The starting design was an 81-residue minibinder with three helices, set against subunit IIA of a PTS sugar transporter from Halobacillus. All structures here were computed, and each outcome is a forecast about binding that no experiment has checked.

Target sequence: MNKKRVRVSSPFSGKLVQLTDISKQKFSNKMMGEGIAIEPTEGEMAAPVSGEVTQIFPTKHAVNLLTDTGVELLIQVGIDAENLEGVGFETNIKEKSRVSTGDSLITFDLAKVSRELTGLASPIVIMNRNKVAQFSYTSKTHVIKGETIIMELELTE

Starting design: QFFVSGFFYNYYFAEISKRASEEEEEPIEEIFYELFELANDVGNGRLFQEIMSRILEETDDAEEIYRRLEEHVEELRRESQ

This is the structural model for those sequences.
């Protein structure tokens, strides 16, 4: 069997944050998923991989992507951003459309949302963790959207 | 197996909270969390997403939301036996 790898670029420009450093949630850490977060310094979410947009949240703060290799990703702006009900967020992509690494997914008014959110740490997580045999994370602390590889995933098949 | 991230929990619970009174919210939260855990435990987290999206699309009534959540929890409990 040939092993496949997925290289995941950063969806935001900014500073890396560990998922475990985000404020406590109502759900357990195991239900958070596997991944990392970025505190954005710019108001744009870029596609971290090439694939299909499987969901755009109605609140426009988060998207799901499916890679051609079957890995599903959730990318979210900030913490508790669903409570903004779309205010400060814009998107020009559609569900079921394809994107390439670096394509703009969501733009947001960083100054406005930073004032209203519980936190700016913006997670990118793997939804179907059992597809991944090995995670490798970057040691960089500052990343550039669509350029810096933040994770490399070795798939189980 | 397919898992739904807890970040989906926050989104869907926020939508439910808009529709429930203070008295209604606690029982709904309890059954909602049970549905979330059961769906993930059986490896069908996509089902949780589908259930919640449909409920919120079809009703704004808190009693109906509770009833539908309870139905789905009971179905998952029976399937796990």

The binder's first helix lay across a largely hydrophobic surface, with F7 against target M32, L74, Q76 and P123, and F8 against target F57, L74 and M127. Around them, binder K18, E29 and R46 formed salt bridges with target E85, K26 and E72, respectively. Each round changed the binder and compared it with the reference, the best design up to then.

## Round 1: positions 5 and 49

S5→F and Q49→S together made binding less likely, by the model. S5 had hydrogen-bonded to the backbone of target M32, and Q49 to target Q55. Phenylalanine cannot make the first bond, and serine may be too short for the second, but the variant's pose was too uncertain to tell which mattered.

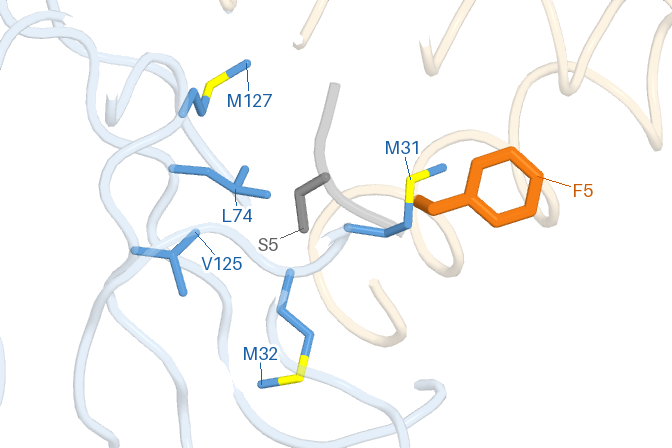
S5→F near target M31 and M32, with the old side chain in gray, the new one in orange and target residues in blue. Dashes in these pictures mark polar contacts in a single prediction; the text goes by what most predictions agree on, which may be fewer bonds.

## Round 2: position 5

With S5→D alone, the design was less likely to bind in the model and had no reliable placement. Like phenylalanine, aspartate is larger than serine and lacks its hydroxyl, so this loop position may prefer something small and neutral.

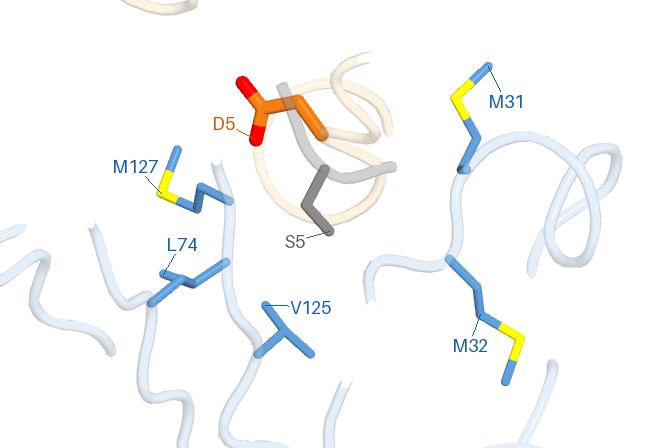
S5→D near target M31, M32 and V125.

## Round 3: position 46

R46→Y lowered the predicted likelihood of binding. Tyrosine has no positive charge to continue the salt bridge with target E72, a plausible cause, although the model could not place the variant with confidence.

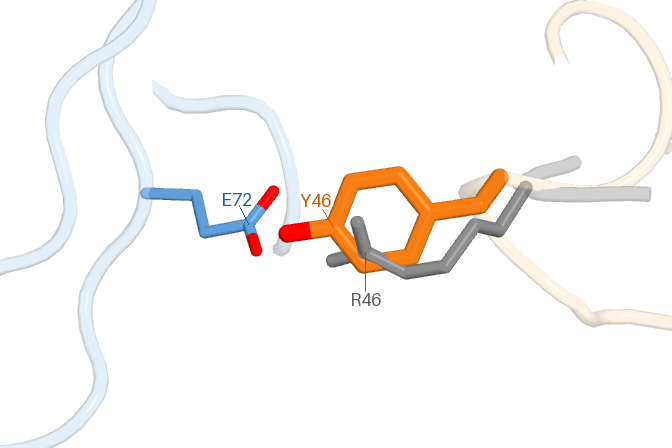
R46→Y beside target E72, with the variant laid onto the earlier pose.

## Round 4: positions 7 and 37

F7→H with E37→I left the design far less likely to bind, by the model, and without a dependable pose. F7 had occupied a mostly nonpolar site, where polar histidine may fit poorly, whereas E37 only grazed target M31. That casts suspicion on position 7 without isolating it.

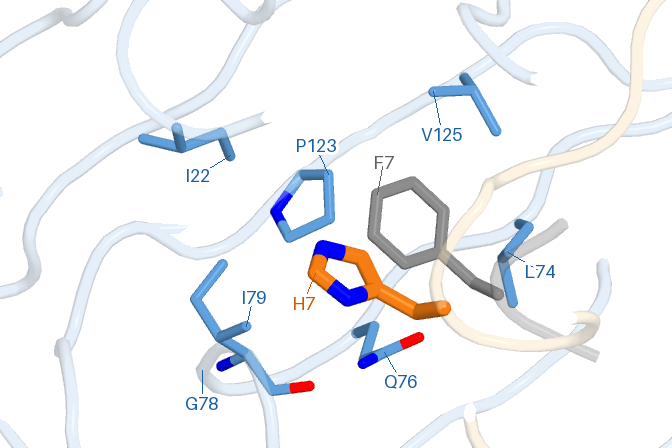
F7→H among target L74, Q76, P123 and V125.

## Round 5: position 8

The model rated F8→L more likely to bind, and it became the reference. Leucine kept the contact with target F57 but gave up L74 and M127. Meanwhile, binder F7 reached target L19, N10 reached F27 and Y11 reached H61, suggesting that the smaller side chain let the helix settle differently. The gain came despite losing the S5 hydrogen bond, the E29 salt bridge and Y11's contact with target P58.

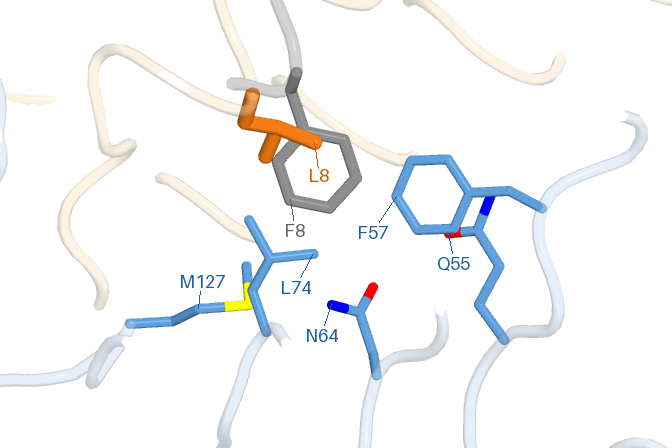
F8→L near target F57, L74 and M127.

## Round 6: position 10

N10→D left the predicted chance of binding about the same, so it was not kept. Asparagine had touched target F27 and hydrogen-bonded to target D80; aspartate lay against target K26 instead. Binder Y9 and Y33 gained contact with target F27 while F7 lost it, so gains and losses may have balanced.

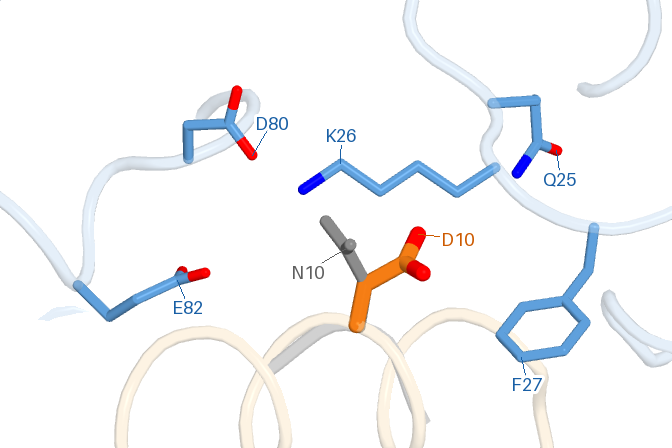
N10→D near target K26, F27 and D80.

## Round 7: positions 6 and 46

Combining G6→L and R46→Q made binding far less likely in the model, with no trustworthy pose. G6 had shared a backbone hydrogen bond with target M31, a close approach that may leave no room for leucine. Glutamine also removed the charge facing target E72, so either change could have contributed.

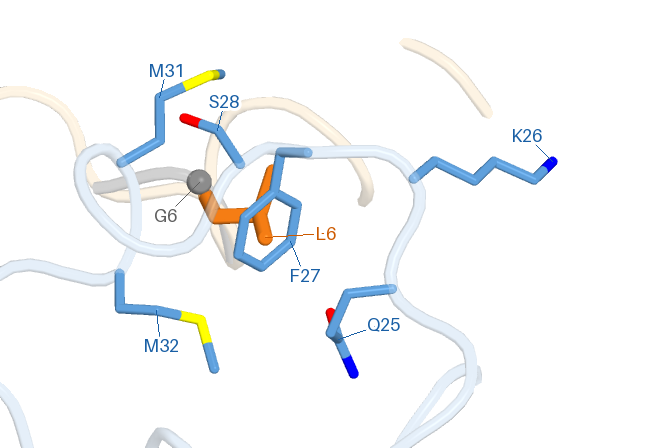
G6→L near target M31 and M32, with the variant laid onto the earlier pose.

## Round 8: positions 4 and 9

V4→G and Y9→L gave a design far more likely to bind, by the model, and both were carried forward. Valine had made no consistent contact, whereas glycine formed a backbone hydrogen bond with target M127, which binder L8 now also touched. Y9 had rested on target M31, but L9 had no steady partner. Glycine's flexibility may have let the loop draw closer, though neither change was tried alone.

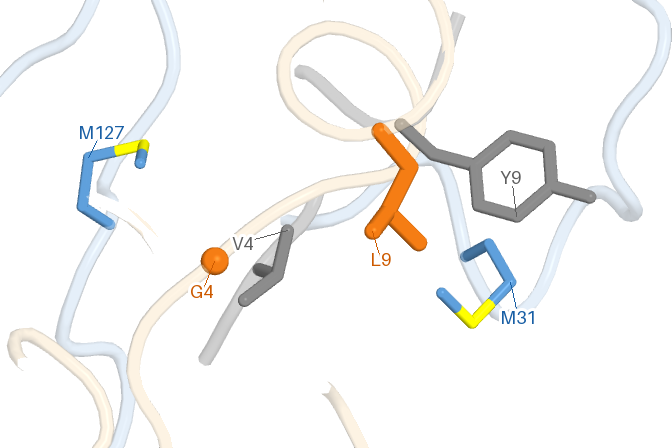
V4→G and Y9→L near target M31 and M127.

## Round 9: positions 2 and 10

After F2→R and N10→V, predicted binding was far less likely. F2 had brushed target M127 through N130, while arginine only skimmed R129, a like charge. Valine still touched target F27, but lacks asparagine's polar group and is less suited to a helix. These modest contact differences did not explain so large a drop.

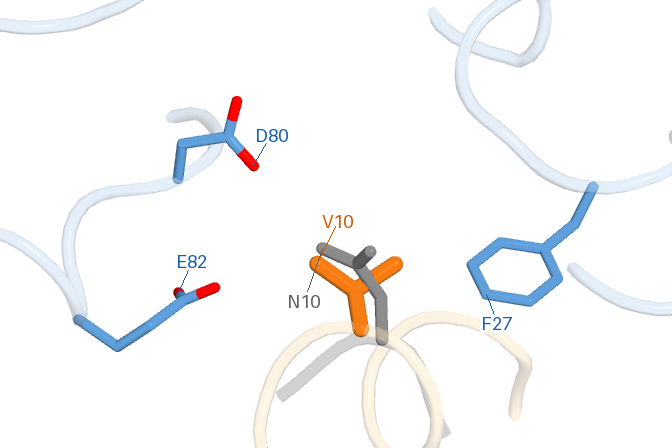
N10→V near target F27, D80 and E82.

## Round 10: positions 4 and 8

G4→P plus L8→N was judged by the model far less likely to bind, and its position was unresolved. Proline restricts the backbone and lacks an amide hydrogen, which could disrupt the bond to target M127. Asparagine put a polar group where leucine had met the nonpolar target F57 and M127. Either might have been costly.

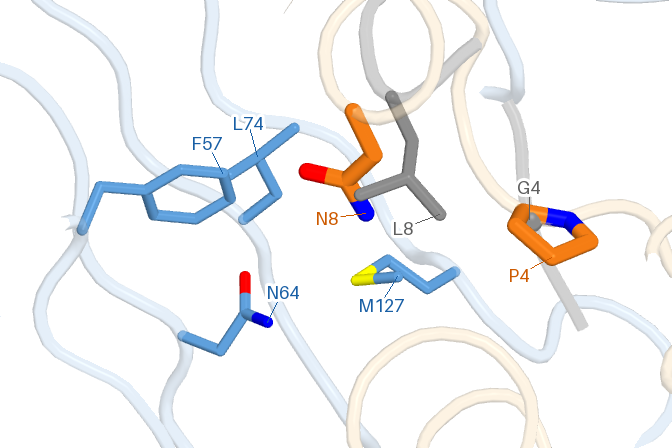
L8→N and G4→P near target F57, L74 and M127.

## Round 11: positions 11 and 18

Y11→W and K18→Q sharply reduced the modelled likelihood of binding. Y11 had nestled against target F57, H61 and E82, while K18 bonded to the backbone of target E82 and paired with E85. Tryptophan may have been too bulky, and glutamine cannot form a salt bridge, but there was no firm pose to check either idea against.

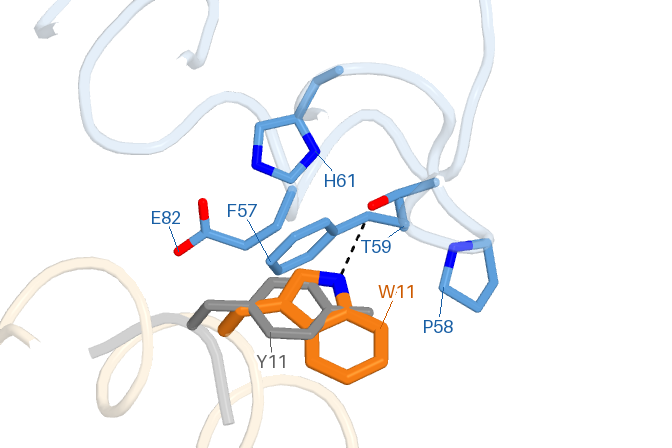
Y11→W near target F57, H61 and E82.

## Round 12: position 4

G4→S made the design less likely to bind, by the model. The backbone bond to target M127 gave way to glancing contacts with target K30 and V125. Despite some new contacts elsewhere, binder F3 also left target M127, and G6 lost its bond to target M31. Even a small side chain seemed to unsettle this loop.

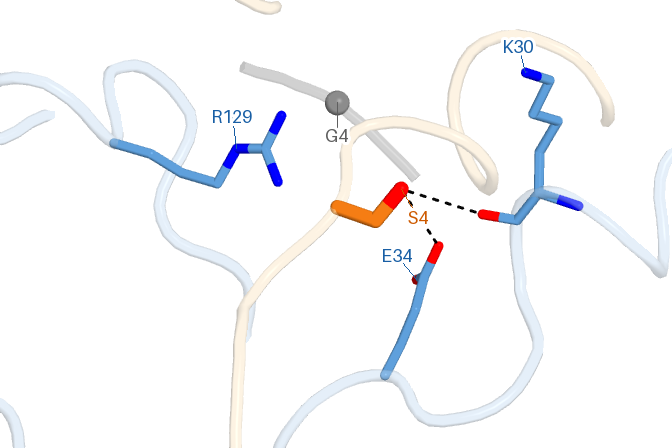
G4→S near target K30, E34 and R129, with the old binder laid onto the new pose.

## Round 13: position 10

Tried on the current reference, N10→D made binding more likely in the model and was kept. Asparagine had simply touched target F27. Aspartate also met target Q25 and hydrogen-bonded to the backbones of target F27 and S28 and to the S28 side chain, as suits a carboxylate, a good acceptor. Binder F7 traded target M32 for K24 and S28.

The same change had been neutral in round 6. The intervening changes at positions 4 and 9 may have brought this target loop within reach.

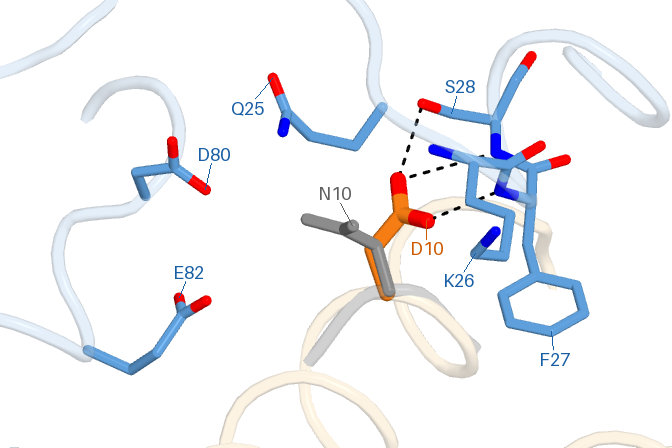
N10→D near target Q25, F27 and S28.

## Round 14: positions 7 and 9

With F7→W and L9→I, the design became far less likely to bind, by the model. Tryptophan gained a hydrogen bond to the backbone of target M32 but lost phenylalanine's contacts with target L19 and Q76. Isoleucine touched target F27 and M31, as leucine by now did. The larger ring may have fitted poorly, or isoleucine may have strained the helix.

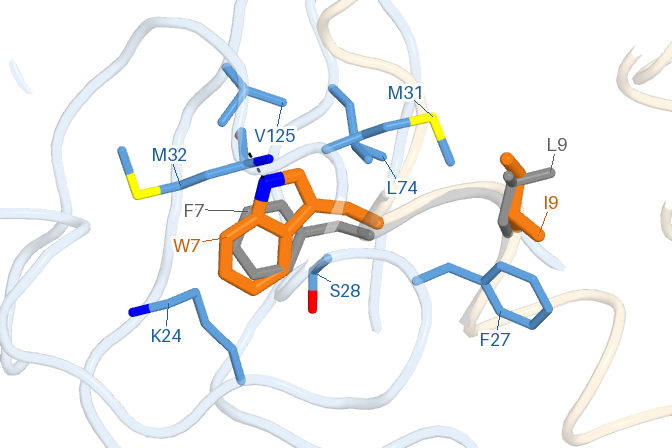
F7→W and L9→I near target F27, M31, M32 and V125.

## Round 15: positions 2 and 48

The pair F2→N and F48→P made predicted binding far less likely and left the pose in doubt. F2 had lain against target M31 and R129. F48 had no lasting target contact, but it sat in the third helix, which proline could disrupt.

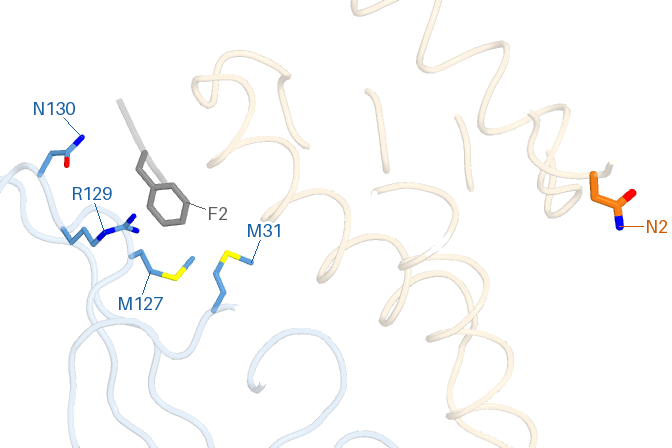
F2→N near target M31 and R129, with the variant laid onto the earlier pose.

## Round 16: position 2

By itself, F2→N was less likely to bind, according to the model. Asparagine exchanged the packing against target M31 and R129 for a hydrogen bond to target N130, apparently a poor trade, and binder Q49 and S53 lost contacts with target Q55. The milder drop suggested that proline had added to the loss in round 15.

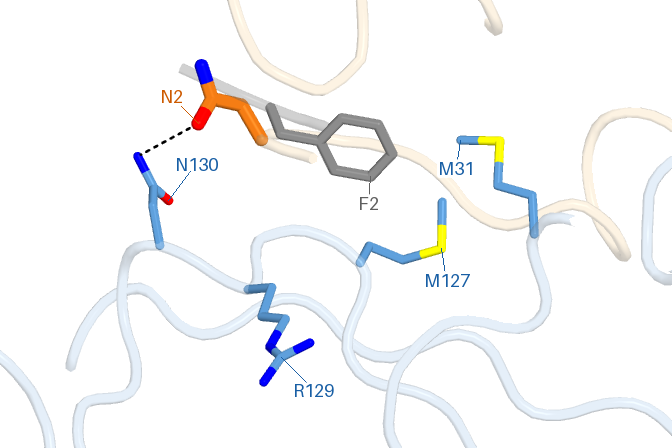
F2→N near target M31, R129 and N130.

## Round 17: positions 2 and 14

F2→N accompanied by A14→F also lowered the model's likelihood of binding. N2 made a backbone bond with target R129, and F14 extended alanine's contact with target E82 to N83 and E85. However, binder Y11 left target H61, and K18 lost its bond to target E82. A ring on this polar patch did not appear to make up for losing F2.

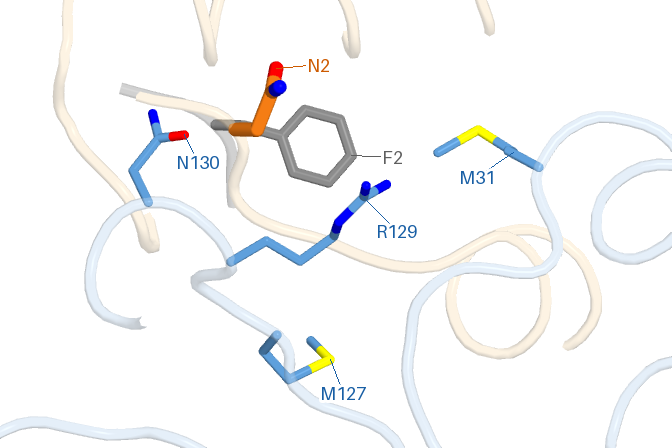
F2→N near target M31, M127, R129 and N130.

## What the target wants

The best design came from round 13 and carried V4→G, F8→L, Y9→L and N10→D. By the model, it was far more likely to bind than the starting design, and its interface was confidently predicted.

Final design: QFFGSGFLLDYYFAEISKRASEEEEEPIEEIFYELFELANDVGNGRLFQEIMSRILEETDDAEEIYRRLEEHVEELRRESQ

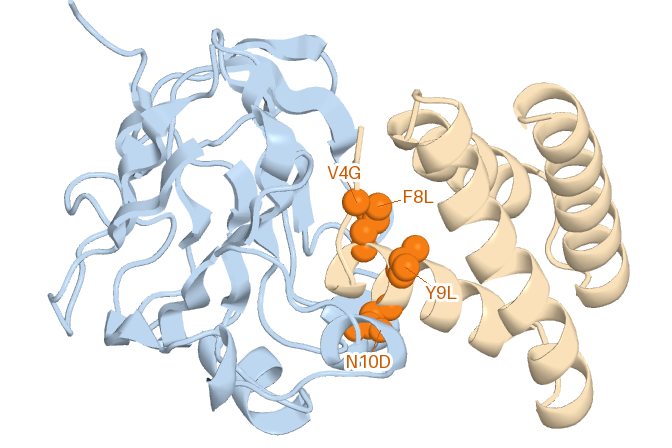
The final complex, with the target in pale blue, the binder in pale orange and side chains that differ from the start as orange spheres.

The predictions favor a hydrophobic center of the right size: binder F7 among target L19, I22, I79, P123 and V125, L8 against target F57 and M127, and L9 beside target F27 and M31. Binder F2 and Y11 flank it with aromatic rings. Glycines at positions 4 and 6 appear to allow close backbone bonds to target M127 and M31, with a small, neutral residue between them.

Around that center, the predictions favor aspartate at position 10, facing the target's F27–S28 loop, and positive charges at 18 and 46, opposite target E85 and E72. They argue against a side chain at position 4, a larger one at 5, or asparagine at 2. On the weaker evidence of paired changes, they also discourage polar residues at 7 or 8, tryptophan at 7 or 11, and proline in the opening loop or third helix.